Q: The target is human C2 domain-containing protein 3 (C2CD3): SSGLLDVGLRYRRSPRTAEGVLAARTVSISVQIIRACGLQAAAKALAEREPALQFSATVGVNASVTTHLSFLPQGEQRRTHPVACSFCPEFSHHVEFTCNLVTQHCSGEACFLAELLEFAEVIFAVYHENTKSASDIISIESCKEYLLGVVKVPTKELLIKRSGITGWY

The starting minibinder is: STKIFIYVRGDSFEKLWEIAKKIIEEARKLGLYVIVTYDPKTGTLIILITGDSPEELEKVVELAKEIAEKYGAKVEVRIE

A: The structures, and every verdict on whether binding rises, falls or holds, are computed rather than measured.

Q: The first mutant changes binder threonine 2 to glutamate, threonine 37 to valine and isoleucine 79 to arginine. Only Thr37, on strand 2, has steady contacts, resting on target Asn130 and hydrogen bonding to the Thr131 backbone. Does this outperform the starting baseline?

A: No, it probably underperforms in the prediction, so the baseline stays. Val37 touches target Asn130 and Thr131, but the hydrogen bond goes, as does binder Ile46's contact with Thr131. Valine's lack of a hydroxyl may be responsible, though this replacement is not isolated.

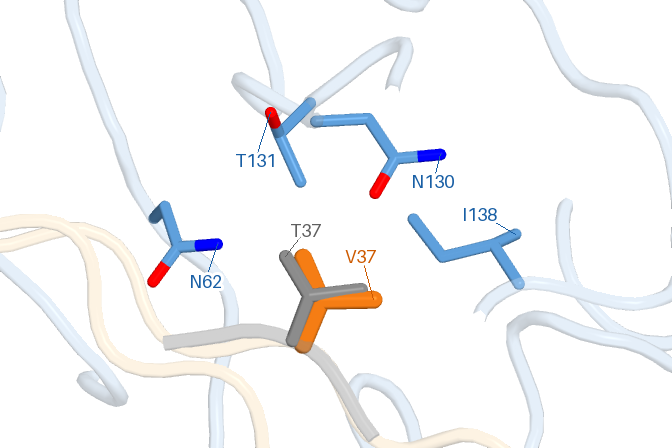
Threonine 37 to valine near target Asn130 and Thr131, with the old side chain gray, the new one orange and target residues blue. These views use one predicted model apiece and draw its polar contacts as dashes; only those that persist from model to model count as bonds in the text.

Q: Is binding lost with binder threonine 2 to glutamate, lysine 3 to tyrosine and isoleucine 79 to arginine? Lys3, on strand 1, only grazes target Ile140 and Ser142.

A: No, predicted binding is preserved, and the baseline is unchanged. None of the new side chains holds a contact, though binder Thr37 gains a hydrogen bond to target Asn130. Since Glu2 and Arg79 appear in both mutants, suspicion of the earlier valine grows.

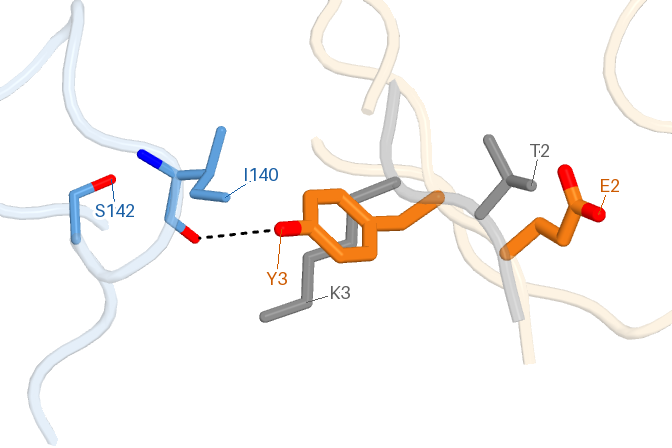
Lysine 3 to tyrosine and threonine 2 to glutamate, with target Ile140 and Ser142.

Q: Binder Arg28, on helix 1, brushes target Val83 and Ala84. Does arginine 28 to aspartate give tighter binding?

A: No, predicted binding is far weaker, and Arg28 stays. The mutant cannot be placed reliably on the target. A short, negative side chain may suit the edge of this nonpolar patch less than a long, positive one, but such light contacts hardly explain the size of the drop.

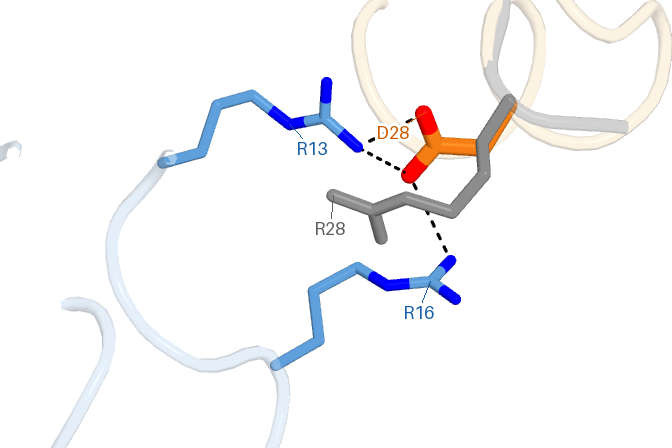
Arginine 28 to aspartate, with the old binder overlaid on the new pose near target Arg13 and Arg16.

Q: Binder Asp11 sits in a loop with no lasting target contact. Is it correct that aspartate 11 to leucine outperforms the baseline?

A: Yes, it is predicted to, and it becomes the baseline. Leu11 makes no lasting contact either, so the interface does not explain the gain. Removing a charge or altering the loop's preferred shape might help indirectly.

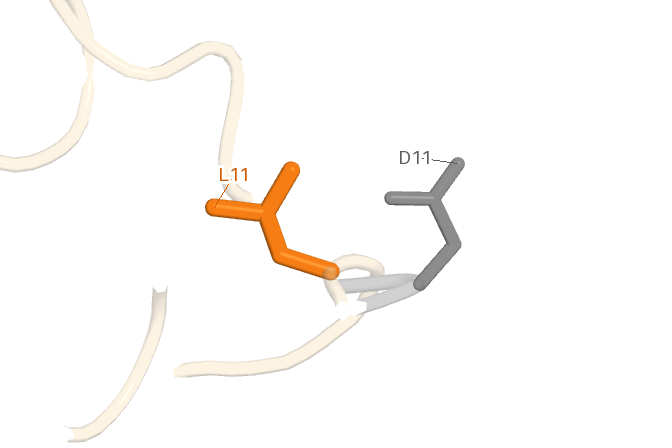
Aspartate 11 to leucine, with no target residue close enough to show.

Q: Binder Ile35 lies against target Asn62, Pro82 and Glu129, while binder Tyr38 and Leu45, on strands 2 and 3, meet target Phe55. Is binding lost with isoleucine 35 to arginine, tyrosine 38 to alanine and leucine 45 to glutamate?

A: Yes, computed binding declines sharply, and the baseline stands. No dependable pose emerges. Removing a ring and putting two charges where nonpolar side chains sat plausibly spoils the packing, though the three effects cannot be separated.

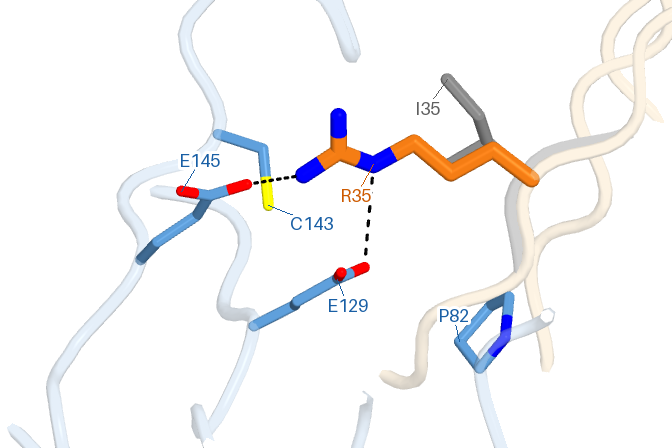
Isoleucine 35 to arginine, with the old binder overlaid on the new pose near target Pro82, Glu129, Cys143 and Glu145.

Q: Binder Trp17, on helix 1, covers target Phe55, Val59 and Cys85. On strand 2, binder Tyr33 meets target His81 and Pro82, and binder Thr37 meets target Asn130 and Thr131. Is binding tighter with tryptophan 17 to tyrosine, tyrosine 33 to leucine and threonine 37 to histidine?

A: No, it is expected to be much weaker, so none is kept. The binder's placement becomes uncertain. Smaller side chains at 17 and 33 may cover less surface, and histidine may miss threonine's hydrogen bond, but no single replacement can be blamed.

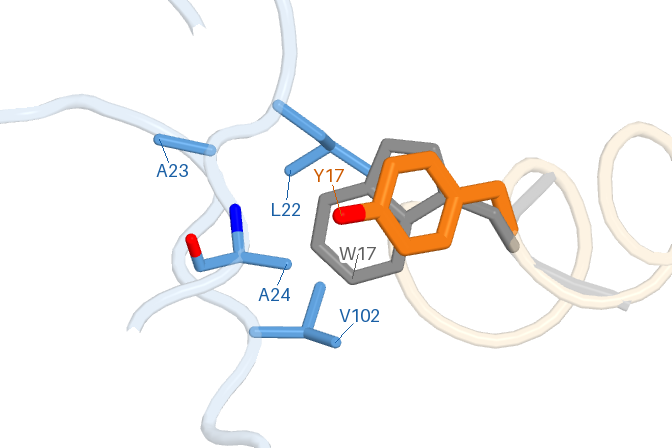
Tryptophan 17 to tyrosine, with the old binder overlaid on the new pose near target Leu22, Ala23, Ala24 and Val102.

Q: Take binder threonine 2 to glutamate, isoleucine 23 to valine, valine 60 to alanine and isoleucine 79 to arginine. None of the old residues steadily touches the target. Does this mutant outperform the baseline?

A: Yes, slightly, by prediction, and all four join Leu11 in the baseline. The new residues also lack steady contacts, and binder Leu45 loses touch with target Phe55. Trimming side chains on both helices and adding charges on the terminal strands may adjust the binder itself, but the contacts offer no explanation.

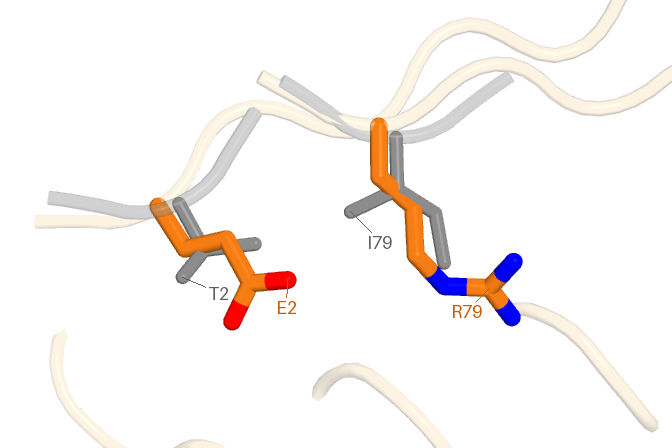
Threonine 2 to glutamate and isoleucine 79 to arginine, with no target residue nearby.

Q: Is binding lost with binder isoleucine 35 to valine and tyrosine 38 to methionine? Ile35 still rests on target Asn62, Pro82 and Glu129, and Tyr38 on target Phe55.

A: Yes, modelled binding falls steeply, and the baseline holds. There is no trustworthy pose to inspect. Both mutants altering this pair fare badly, even this uncharged one, which suggests that shape matters at one or both sites. Valine is a carbon shorter than isoleucine, and methionine has no flat ring to offer phenylalanine.

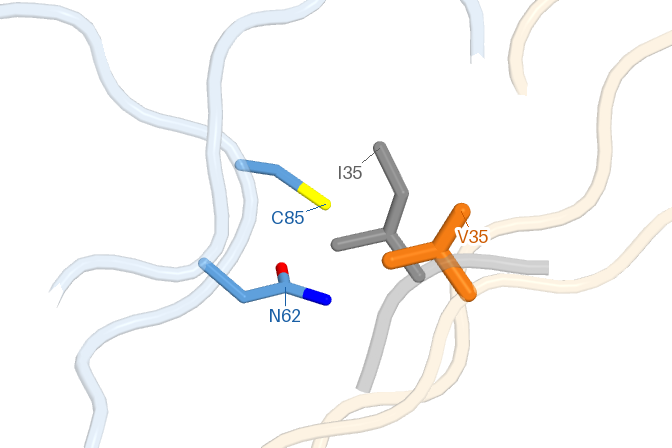
Isoleucine 35 to valine, with the old binder overlaid on the new pose near target Asn62 and Cys85.

Q: Binder Val8 and Arg9, on strand 1, have no stable target partners, while Phe13, on helix 1, touches target Phe55. Is binding tighter with valine 8 to isoleucine, arginine 9 to glutamate and phenylalanine 13 to tryptophan?

A: Yes, it is predicted to be tighter, and all three enter the baseline. Trp13 keeps the contact with target Phe55, and binder Leu45 regains its own. The larger ring may enclose Phe55 better, although the other replacements could contribute.

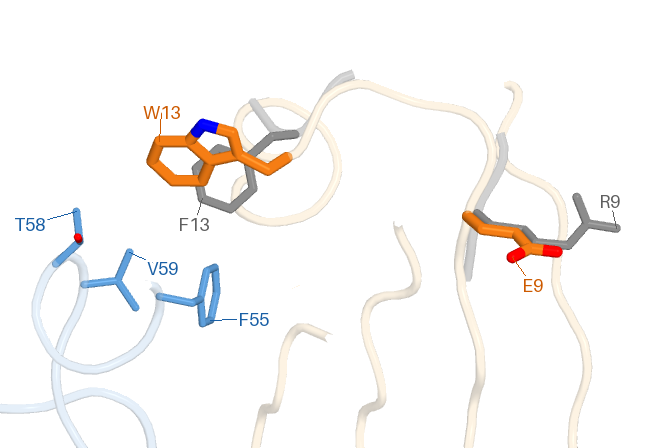
Phenylalanine 13 to tryptophan and arginine 9 to glutamate, with target Phe55, Thr58 and Val59.

Q: Neither Glu9 nor Leu11 of the binder steadily engages the target. Does glutamate 9 to arginine with leucine 11 to methionine outperform the baseline?

A: No, predicted performance is on par, so Glu9 and Leu11 remain. Neither new residue finds a partner, though binder Trp13 now also reaches target Val59. The charge at position 9 seems to matter little, unless the two replacements offset each other.

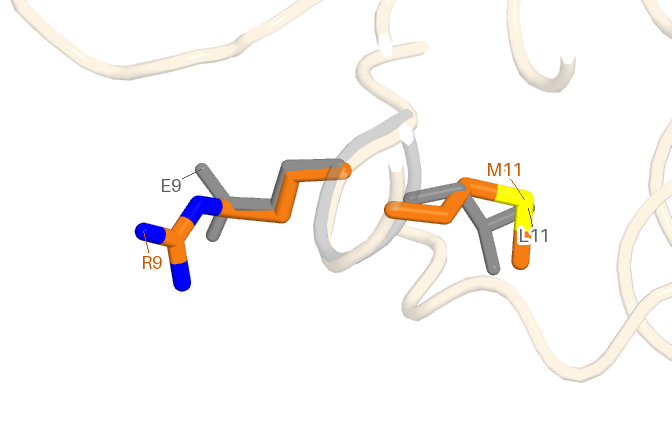
Glutamate 9 to arginine and leucine 11 to methionine, with no target residue nearby.

Q: Binder Thr37 sits against target Asn130 and Thr131, hydrogen bonding to the latter's backbone. Is binding lost with threonine 37 to leucine alone?

A: Yes, predicted binding declines, and Thr37 stays. Leu37 touches only target Asn130. Binder Phe5 shifts from target Thr131 and Ser142 to Lys132 and Ser133. Binder Lys3 loses a hydrogen bond to target Ser142, while binder Tyr7 gains one to target Asp136. Together with the valine mutant, this suggests that threonine's hydroxyl anchors this stretch of target backbone as a hydrocarbon cannot.

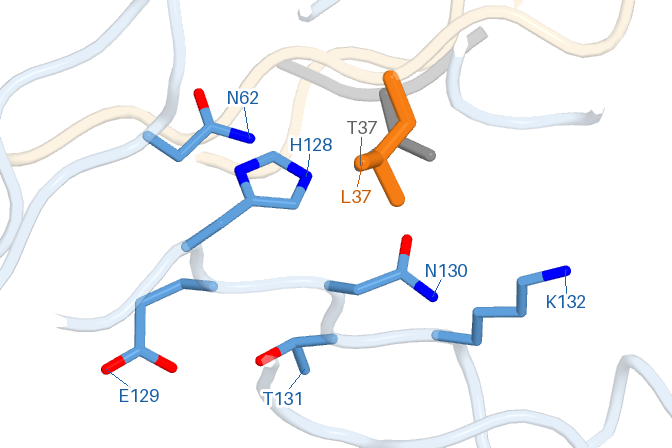
Threonine 37 to leucine, with target Asn62, Glu129, Asn130, Thr131 and Lys132.

Q: Binder Leu11 and Glu25, the latter on helix 1, lack consistent target contacts. Is binding tighter with leucine 11 to methionine and glutamate 25 to lysine?

A: No, it is computed to be far weaker, and neither is kept. No convincing pose appears, and the old contacts give no reason. Met11 seems tolerated alongside Arg9, so the charge reversal at 25 is the likelier cause, though it is not tested alone.

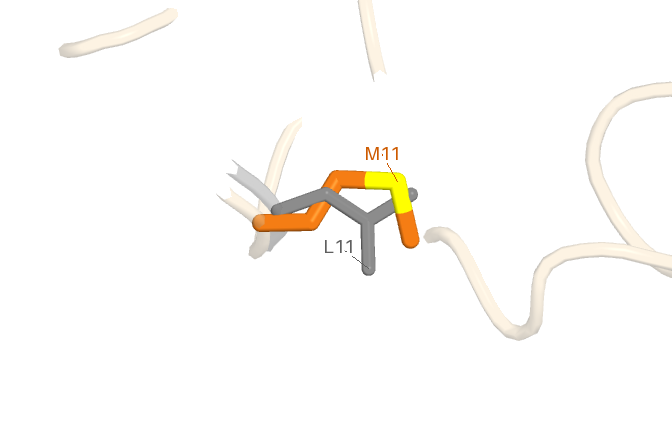
Leucine 11 to methionine, with the old binder overlaid on the new pose and no target residue nearby.

Q: Binder Lys41 lies in a loop without a steady target partner. Is it correct that lysine 41 to arginine outperforms the baseline?

A: No, it underperforms by a wide predicted margin, so Lys41 stays. The mutant's position on the target is unresolved. The charge is conserved, and the contacts leave this result unexplained.

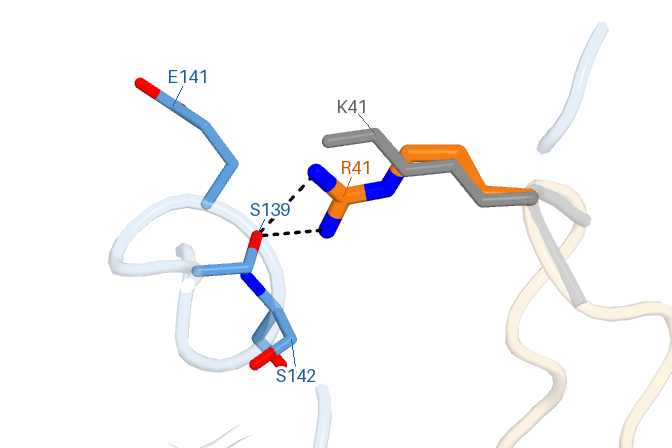
Lysine 41 to arginine, with the old binder overlaid on the new pose near target Ser139, Glu141 and Ser142.

Q: Binder Val34, on strand 2, nestles against target Ala84. Is binding lost with valine 34 to tyrosine?

A: Yes, predicted binding drops greatly, and Val34 is retained. Without a reliable pose the cause is an inference, but tyrosine's ring is probably too bulky for the space valine fills.

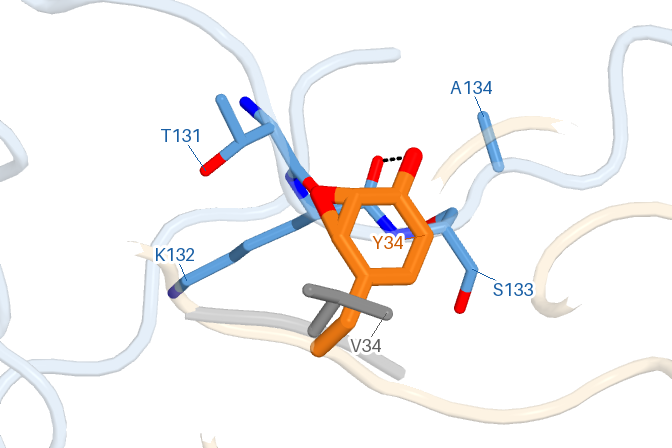
Valine 34 to tyrosine, with the old binder overlaid on the new pose near target Thr131, Lys132, Ser133 and Ala134.

Q: Which design comes out best overall?

A: The current baseline, which is predicted to bind far better than the start: SEKIFIYIEGLSWEKLWEIAKKVIEEARKLGLYVIVTYDPKTGTLIILITGDSPEELEKAVELAKEIAEKYGAKVEVRRE

It carries Glu2, Ile8, Glu9, Leu11, Trp13, Val23, Ala60 and Arg79. Its interface is modelled with confidence, and among these replacements only Trp13 steadily touches the target.

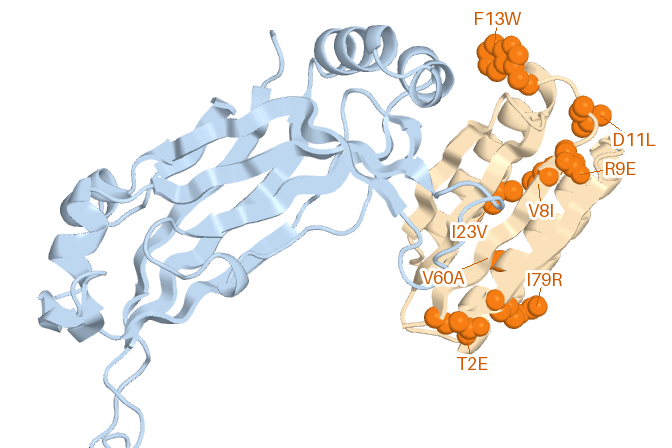
The final complex, with the target pale blue, the binder pale orange and side chains that differ from the start as orange spheres.

Q: What does this target want from a binder?

A: The predictions favor aromatic and nonpolar side chains around the target's helical Phe55, supplied by binder Trp13, Trp17, Val36, Tyr38 and Leu45. Beside them, binder Ile24 covers target Ala84 and Cys85, with a compact binder Val34 also against Ala84.

Strand 2 carries much of the interface. The favored design has the Tyr33 ring on target His81 and Pro82, a branched Ile35 against target Asn62, Pro82 and Glu129, and a backbone hydrogen bond from Val36 to target Asn62. A small, polar Thr37 bonds to the backbone of target Thr131, a residue that binder Phe5 and Ile46 also touch, while binder Lys3 bonds to target Ser142.

The predictions disfavor a bulky ring at binder position 34, nonpolar replacements at 37, and combinations that shrink or charge the main packing residues. They also favor keeping Arg28, Lys41 and probably Glu25, so a position with little target contact is not necessarily free to change.